Fitting a nanobody to the strands and loops of MazF

The site on MazF, a toxin from Cyanobacterium aponinum, posed a mixed chemical problem. Hydrophobic side chains lay among charged ones and beside exposed backbone, so a binder had to cover greasy surface without stranding polar groups.

Target sequence: MSDFDVFPRQGEIYLCRASKQSGDTKKRPVVVVSLDVRNQYSSTVLVVPFSSFIEGIENNPCRVLVKKGEGGLMVDSVAMADLITNIKKNYLESSVYGVISQSYLTKIQRAISLSMGVFL

Starting nanobody: QVQLQESGGGLVQAGGSLRLSCAASGRTFDIINMGWFRQAPGKEREFVATINAVGGPTYYTDSVKGRFTISRDNAKNTVYLQMNSLKPDDTAVYYCAAVGRGRGGNIFDPDSYYWGQGTQVTVSS

The predicted pose of the binder on its target:
Amino acid sequence: MSDFDVFPRQGEIYLCRASKQSGDTKKRPVVVVSLDVRNQYSSTVLVVPFSSFIEGIENNPCRVLVKKGEGGLMVDSVAMADLITNIKKNYLESSVYGVISQSYLTKIQRAISLSMGVFL
Amino acid sequence: QVQLQESGGGLVQAGGSLRLSCAASGRTFDIINMGWFRQAPGKEREFVATINAVGGPTYYTDSVKGRFTISRDNAKNTVYLQMNSLKPDDTAVYYCAAVGRGRGGNIFDPDSYYWGQGTQVTVSS
Repeated sequence: MSDFDVFPRQGEIYLCRASKQSGDTKKRPVVVVSLDVRNQYSSTVLVVPFSSFIEGIENNPCRVLVKKGEGGLMVDSVAMADLITNIKKNYLESSVYGVISQSYLTKIQRAISLSMGVFL
Repeated sequence: QVQLQESGGGLVQAGGSLRLSCAASGRTFDIINMGWFRQAPGKEREFVATINAVGGPTYYTDSVKGRFTISRDNAKNTVYLQMNSLKPDDTAVYYCAAVGRGRGGNIFDPDSYYWGQGTQVTVSS
């Protein structure tokens, strides 16, 4: 059986379990930003979390406003690129929640680069 | 890669009910969202309802909230639209639609979807 369809792909959104240490059981959407070769062969992926708190976004260039409906998100959401995180693949729910457009993926990649001081 | 087949359309009196079905075939493991759009004569295709594969977050356009219910049977790869309290303004061709893993975008945008051929719903006064 092929295993190439069982790994998270770049641009895909998953619901992700919060840390067990916090006791928070609420699942949060994240977008996979790591390269697909890494996503396939590593036990971990790099993700950017979303927040529905959108106030003050214009003052933070490391945050990307993502319109309601994009990638299946039900409300306007903020991709918090400065909070990029390495997580184990088994913290992602097994089914894909959605896929963002290439244009939003590009904006998020630029915001990640900016958060590291690289101006693209 | 994904084929969609609608059924259940027809003629119904105002206040009546219909249930639309849409069966997906082909590469169905790639399906992320399924939903319904409609197009009345002389109008653009408009969003009606959608359901997500991961346990069914649903969304409805305002004009159908409380009257229409979308549901999904993942074992059969089928989505249903239960339409109650039908009004003449609901008259349209109803299209089943699906979003797959290879096609990112906004779930309210018709350009993000693969389409069925449509089924006519006519609500007479």

All structures, and every verdict on binding, were computed rather than measured. Numbering runs sequentially along each chain, without an antibody scheme. Each nanobody mutant was made from and compared with the template, meaning the best design up to that point.

1. Gly105→Lys and Phe108→Glu changed CDR3, where the glycine hydrogen-bonded backbone to backbone with target Gly71 and Val99, and the phenylalanine lay against target Lys68 and Gly69. The modelled complex appeared far less stable than the template's. No reliable pose emerged; crowding at 105 or lost packing at 108 could have been responsible.

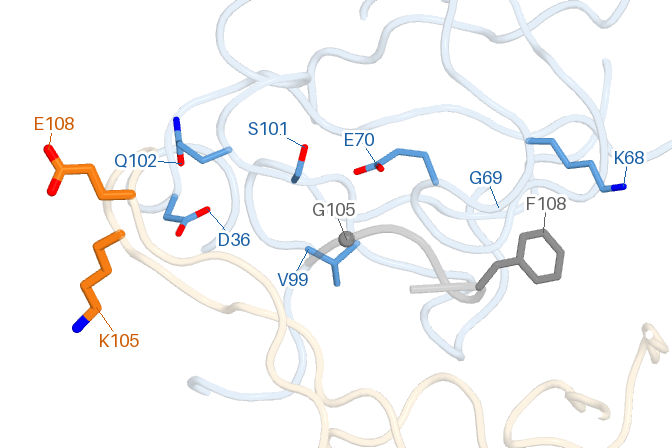
Gly105→Lys and Phe108→Glu in the template's pose near target Lys68, Gly69 and Val99, with old side chains gray, new ones orange and target residues blue. The close-ups each come from a single predicted structure, whose polar contacts are dashed; only those that persist from model to model count as bonds in the text.

2. Val54→Ser and Pro57→Asp altered CDR2, where the valine rested on target Ser95 and Tyr97 and the proline grazed Tyr97. Predicted affinity was gained, and this became the template. Asp57 packed and hydrogen-bonded with target Tyr97, perhaps outweighing Ser54's reduced contact and the loss of binder Asn52's bond to that tyrosine's backbone.

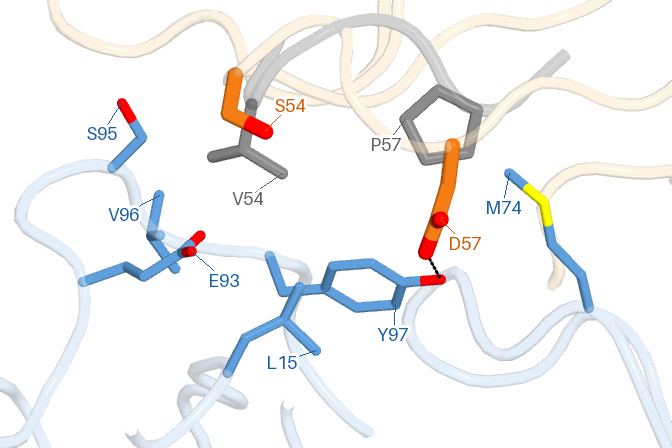
Val54→Ser and Pro57→Asp beside target Ser95 and Tyr97.

3. Ile32→Tyr replaced a CDR1 contact with target Val96 and Gly98, while Gly104→Tyr changed a CDR3 residue skimming target Val99, Ile100 and Ser101. Against the template, the prediction was far worse. The mutant could not be placed confidently, possibly because one or both rings lacked room.

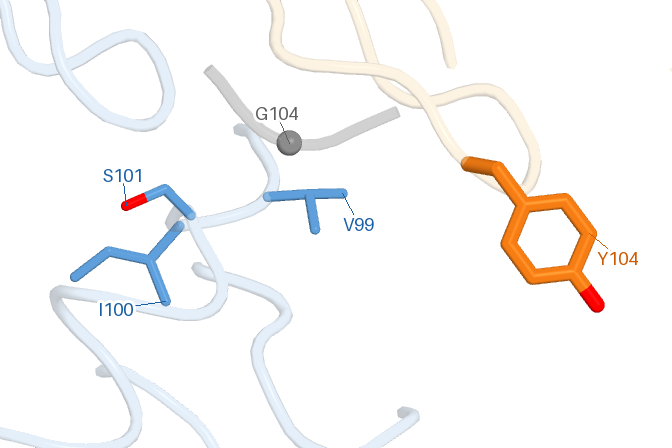
Gly104→Tyr in the template's pose near target Val99, Ile100 and Ser101.

4. Asn33→Leu in CDR1 accompanied Arg101→Tyr in CDR3. Asn33 brushed target Met74 and Tyr97; Arg101 formed a salt bridge with target Glu12 and hydrogen-bonded to target Tyr14 and the Phe7 backbone. Expected binding was far weaker than the template's. The pose was uncertain, but a neutral tyrosine could not have kept the salt bridge.

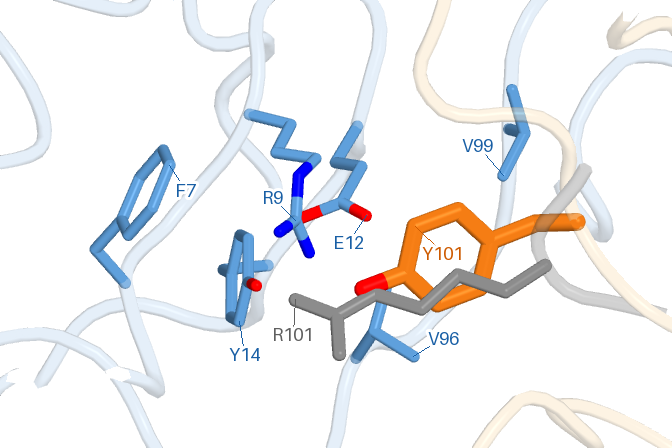
Arg101→Tyr in the template's pose near target Phe7, Glu12 and Tyr14.

5. Arg101→Tyr was paired with Ile107→Asn in CDR3. The isoleucine bonded to the target's Gly69 backbone and packed against its Gly69, Gly72 and Met74. Engineered into the template, the pair greatly loosened predicted binding. No dependable pose remained, and sharing Tyr101 with the previous mutant cast suspicion on that substitution without isolating it.

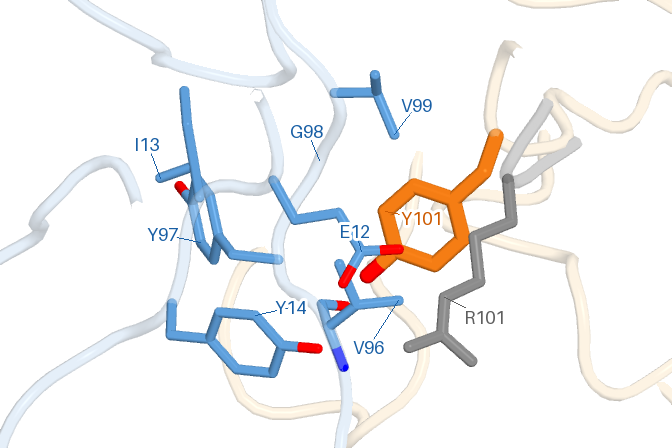
Arg101→Tyr in the template's pose near target Glu12, Tyr14 and Val96.

6. Phe29→Ile and Ile32→Leu both lay in CDR1. Phe29 had no steady contact, whereas Ile32 touched target Val96 and Gly98. The computed complex appeared much less stable. Its geometry was unresolved, though moving the branch point at 32 may have spoiled the fit.

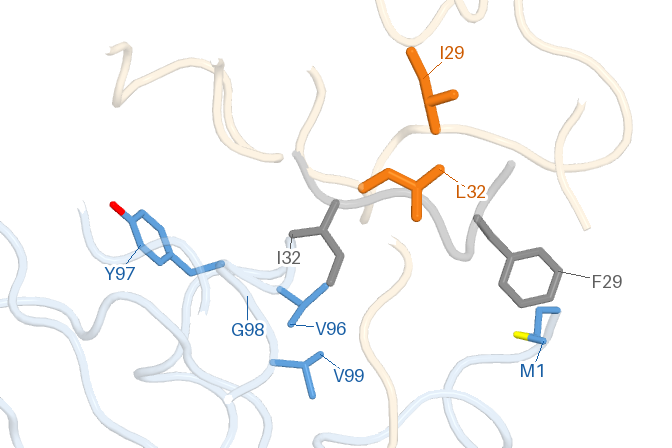
Phe29→Ile and Ile32→Leu in the template's pose near target Met1, Val96 and Gly98.

7. Ile32→Val, Gly55→Val, Phe108→Leu and Tyr113→Lys spanned all three CDRs. Ile32 touched target Val96 and Gly98, Phe108 touched target Lys68 and Gly69, and the others lacked steady partners. Predicted affinity rose, and all four entered the template. Val55 now packed against target Tyr97, Val32 retained target Val96, Leu108 kept the phenylalanine's partners, and Lys113 stayed unengaged. Binder Asn52 regained its bond to the target's Tyr97 backbone, while binder Arg101 lost its bond to target Tyr14. Covering Tyr97 plausibly helped, but no substitution was isolated.

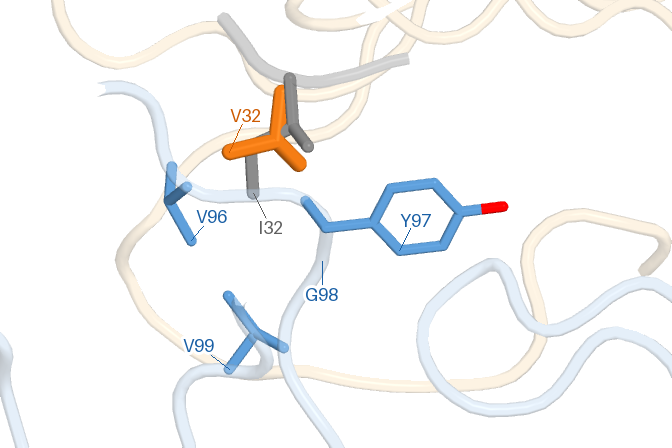
Ile32→Val beside target Val96, Tyr97 and Gly98.

8. Tyr59→Ile in CDR2 joined Arg103→Phe, Gly104→Pro and Gly105→Asp. Tyr59 hydrogen-bonded to target Lys68 and leaned on target Met74; residues 103 and 104 grazed target Val99, to which Gly105 bonded. The computed result was far worse. No trustworthy pose emerged; losing the hydroxyl or distorting CDR3 might explain it.

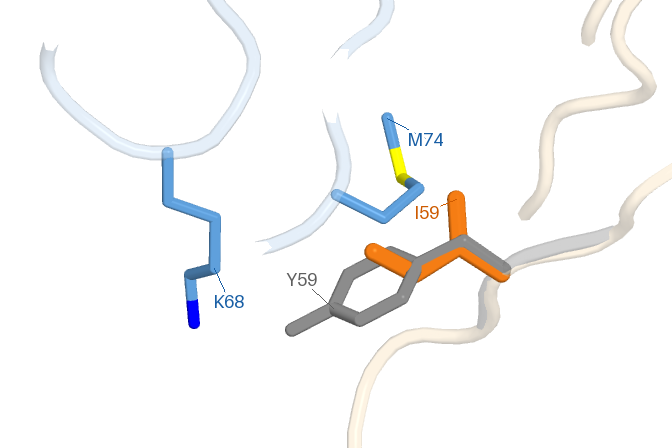
Tyr59→Ile in the template's pose near target Lys68 and Met74.

9. Phe29→Tyr, Ser54→Thr, Asp57→Asn and Gly104→Tyr changed residues that, respectively, touched target Met1, touched target Ser95, hydrogen-bonded to target Tyr97 and skimmed target Val99 through Ser101. Binding was expected to be much weaker. Without a clear pose, Tyr104 was only a suspect, being the least conservative change.

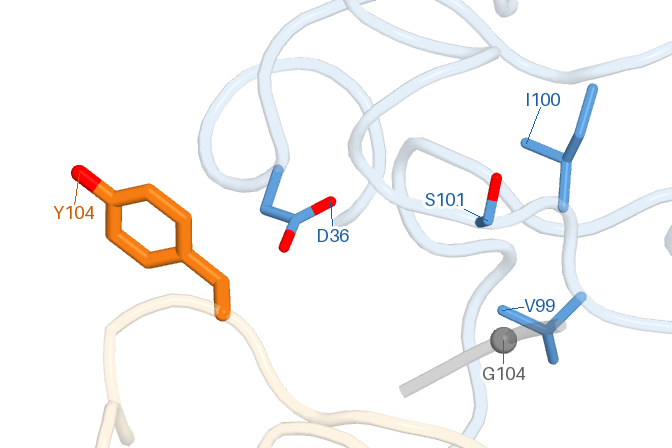
Gly104→Tyr in the template's pose near target Asp36, Val99 and Ser101.

10. Asn52→Arg and Asp57→Ile replaced CDR2 residues that both hydrogen-bonded to target Tyr97. Together they sharply loosened modelled binding. No convincing arrangement was found, suggesting that a long cation or a hydrophobe poorly replaced these short polar groups.

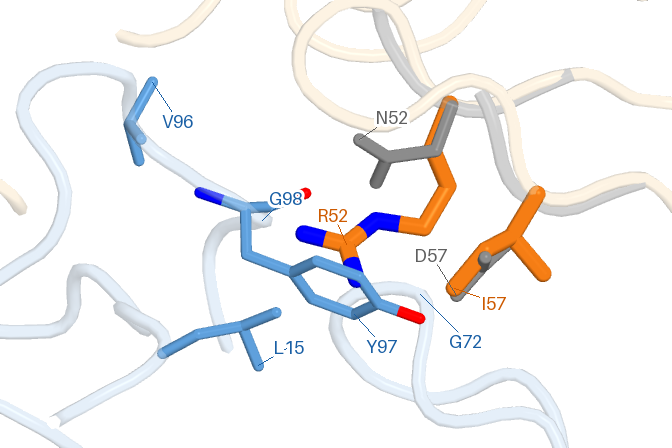
Asn52→Arg and Asp57→Ile in the template's pose near target Val96, Tyr97 and Gly98.

11. Ile107→Val shortened a side chain lying against target Gly69, Gly72 and Met74. The modelled complex appeared more stable and became the template. Valine kept the backbone bond to target Gly69 and the packing on both glycines but no longer reached Met74. These contacts did not explain the gain.

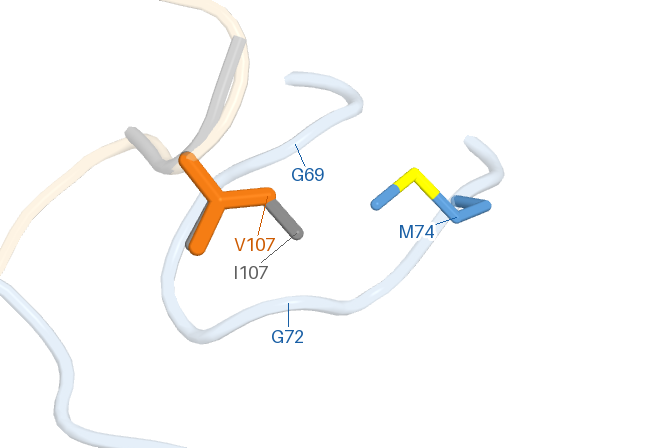
Ile107→Val beside target Gly69, Gly72 and Met74.

12. Ser54→Asp, Tyr59→Asn, Gly104→Ile and Gly105→Tyr came together. Ser54 touched target Ser95, Tyr59 engaged target Lys68 and Met74, and the glycines lay along target Val99. Much predicted affinity was lost. The pose was undetermined, but bulk in place of the glycines may have obstructed backbone pairing.

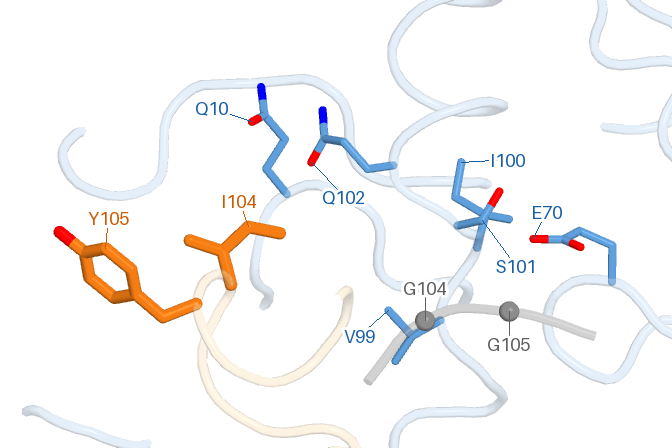
Gly104→Ile and Gly105→Tyr in the template's pose near target Glu70, Val99 and Ser101.

13. Ala53→Trp in CDR2 and Arg103→Asn in CDR3 changed residues without steady target contacts. The prediction was about equivalent, so the template was retained. Neither new side chain engaged the target, which probably explained why even tryptophan was tolerated.

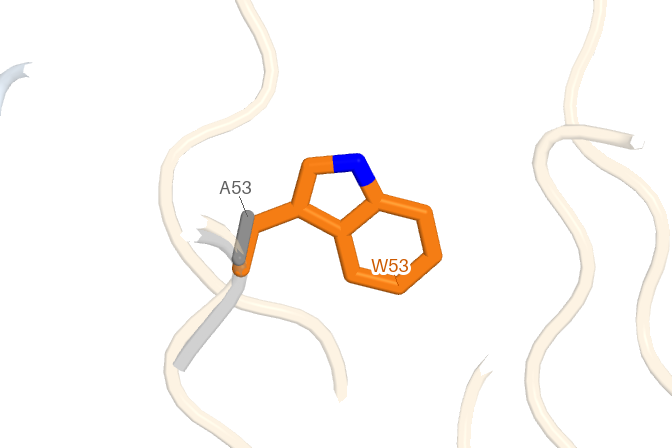
Ala53→Trp, with no target residue near enough to draw.

14. Val32→Ala, Asp57→Ser, Tyr59→Met and Arg101→Ser altered, respectively, packing on target Val96 and Gly98, a glancing contact with target Tyr97, the bond to target Lys68 and the bridge to target Glu12. Expected binding fell far below the template's. No firm pose emerged, perhaps because several supports were removed at once.

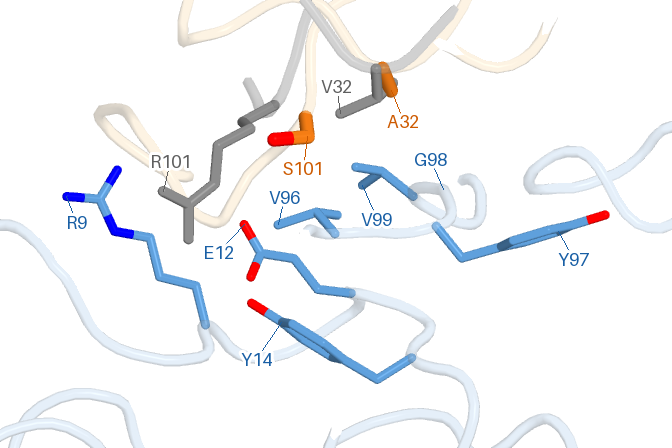
Arg101→Ser and Val32→Ala in the template's pose near target Glu12, Val96 and Gly98.

15. Asn52→Val, Asp57→Asn, Arg101→Pro and Gly105→Ala changed both polar neighbours of target Tyr97, the partner of target Glu12 and the backbone link to target Gly71 and Val99. In the template, they greatly loosened predicted binding. The placement was unreliable; proline removed a charge and may also have bent CDR3.

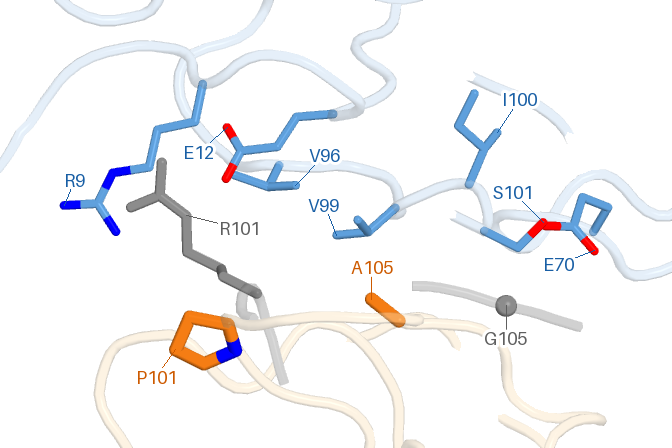
Arg101→Pro and Gly105→Ala in the template's pose near target Glu12 and Val99.

16. Asn52→Asp, Tyr59→Leu, Arg101→His and Gly105→Ser replaced residues bonded to target Tyr97, Lys68, Glu12 and Val99, respectively. The computed complex appeared far less stable. New contacts could not be assigned, though histidine, shorter and mostly neutral, was probably a poor stand-in for arginine.

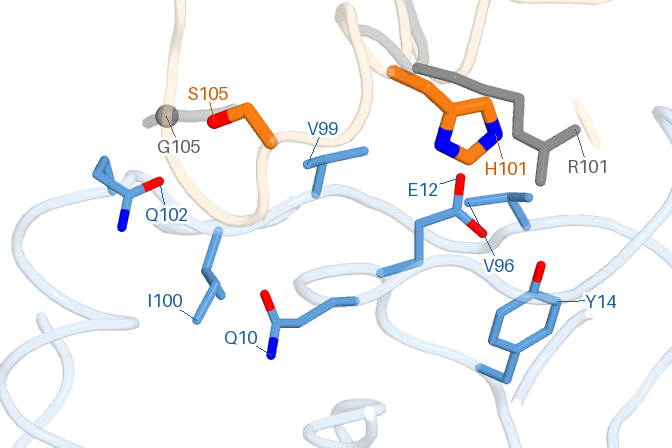
Arg101→His and Gly105→Ser in the template's pose near target Glu12, Tyr14 and Val99.

17. Asn52→Leu and Val55→Met, both at contacts with target Tyr97, accompanied Arg101→Trp and Gly105→Tyr, at the links to target Glu12, Gly71 and Val99. Predicted affinity dropped steeply. No credible pose resulted, possibly because larger side chains displaced polar interactions.

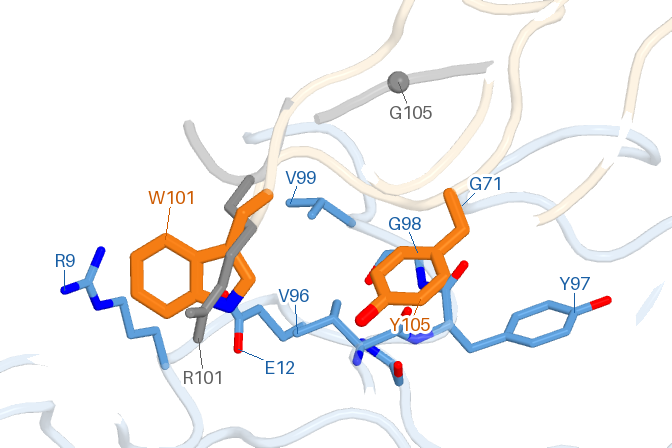
Arg101→Trp and Gly105→Tyr in the template's pose near target Glu12, Gly71 and Val99.

18. Pro110→Leu changed a CDR3 residue with no persistent target contact. Against the template, the prediction was far worse. The pose was uncertain and contacts offered no explanation, but proline's rigid ring may have held the loop in shape.

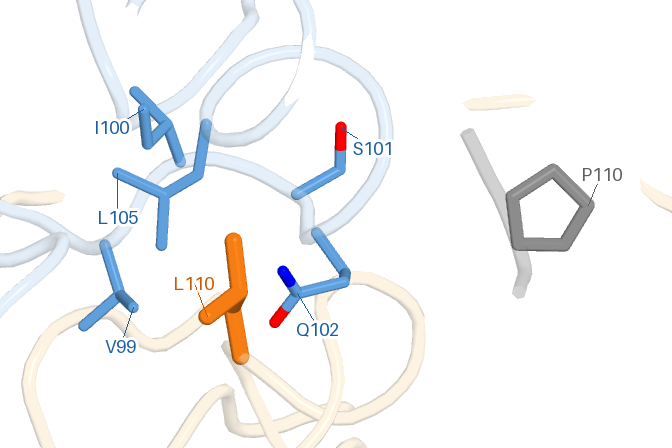
Pro110→Leu in the template's pose near target Val99, Ile100 and Ser101.

The best design was mutant 11, predicted to bind far better than the start. It carried Ile32→Val, Val54→Ser, Gly55→Val, Pro57→Asp, Ile107→Val, Phe108→Leu and Tyr113→Lys, and its interface was modelled with confidence.

Final sequence: QVQLQESGGGLVQAGGSLRLSCAASGRTFDIVNMGWFRQAPGKEREFVATINASVGDTYYTDSVKGRFTISRDNAKNTVYLQMNSLKPDDTAVYYCAAVGRGRGGNVLDPDSKYWGQGTQVTVSS

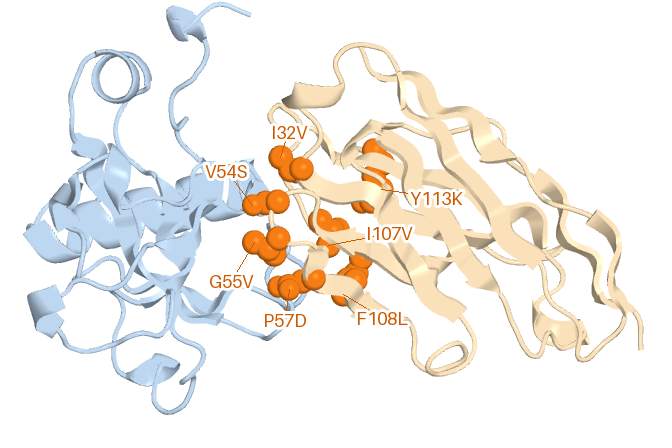
The final complex, with the target pale blue, the binder pale orange and side chains that differ from the start as orange spheres.

The predictions favored a CDR3 that met the target's backbone closely: Gly105 against target Gly71 and Val99, Asn106 bonded to target Lys68, and modest hydrophobes at 107 and 108 over target Gly69. Valine at 107 was the only improvement isolated. They also favored a long cation, Arg101, reaching target Glu12, and the hydroxyl-bearing ring of Tyr59 at target Lys68 and Met74. Along target Ser95 through Gly98, the preferred binder offered a beta-branched residue at 32, valine at 55 and short polar side chains at 52, 54 and 57.

The predictions disfavored replacing binder Asn52, Tyr59, Arg101, Gly104 or Gly105, although those substitutions always came with others. The clearest thing to avoid was Pro110→Leu, which alone undid the modelled complex from a position with no steady target contact.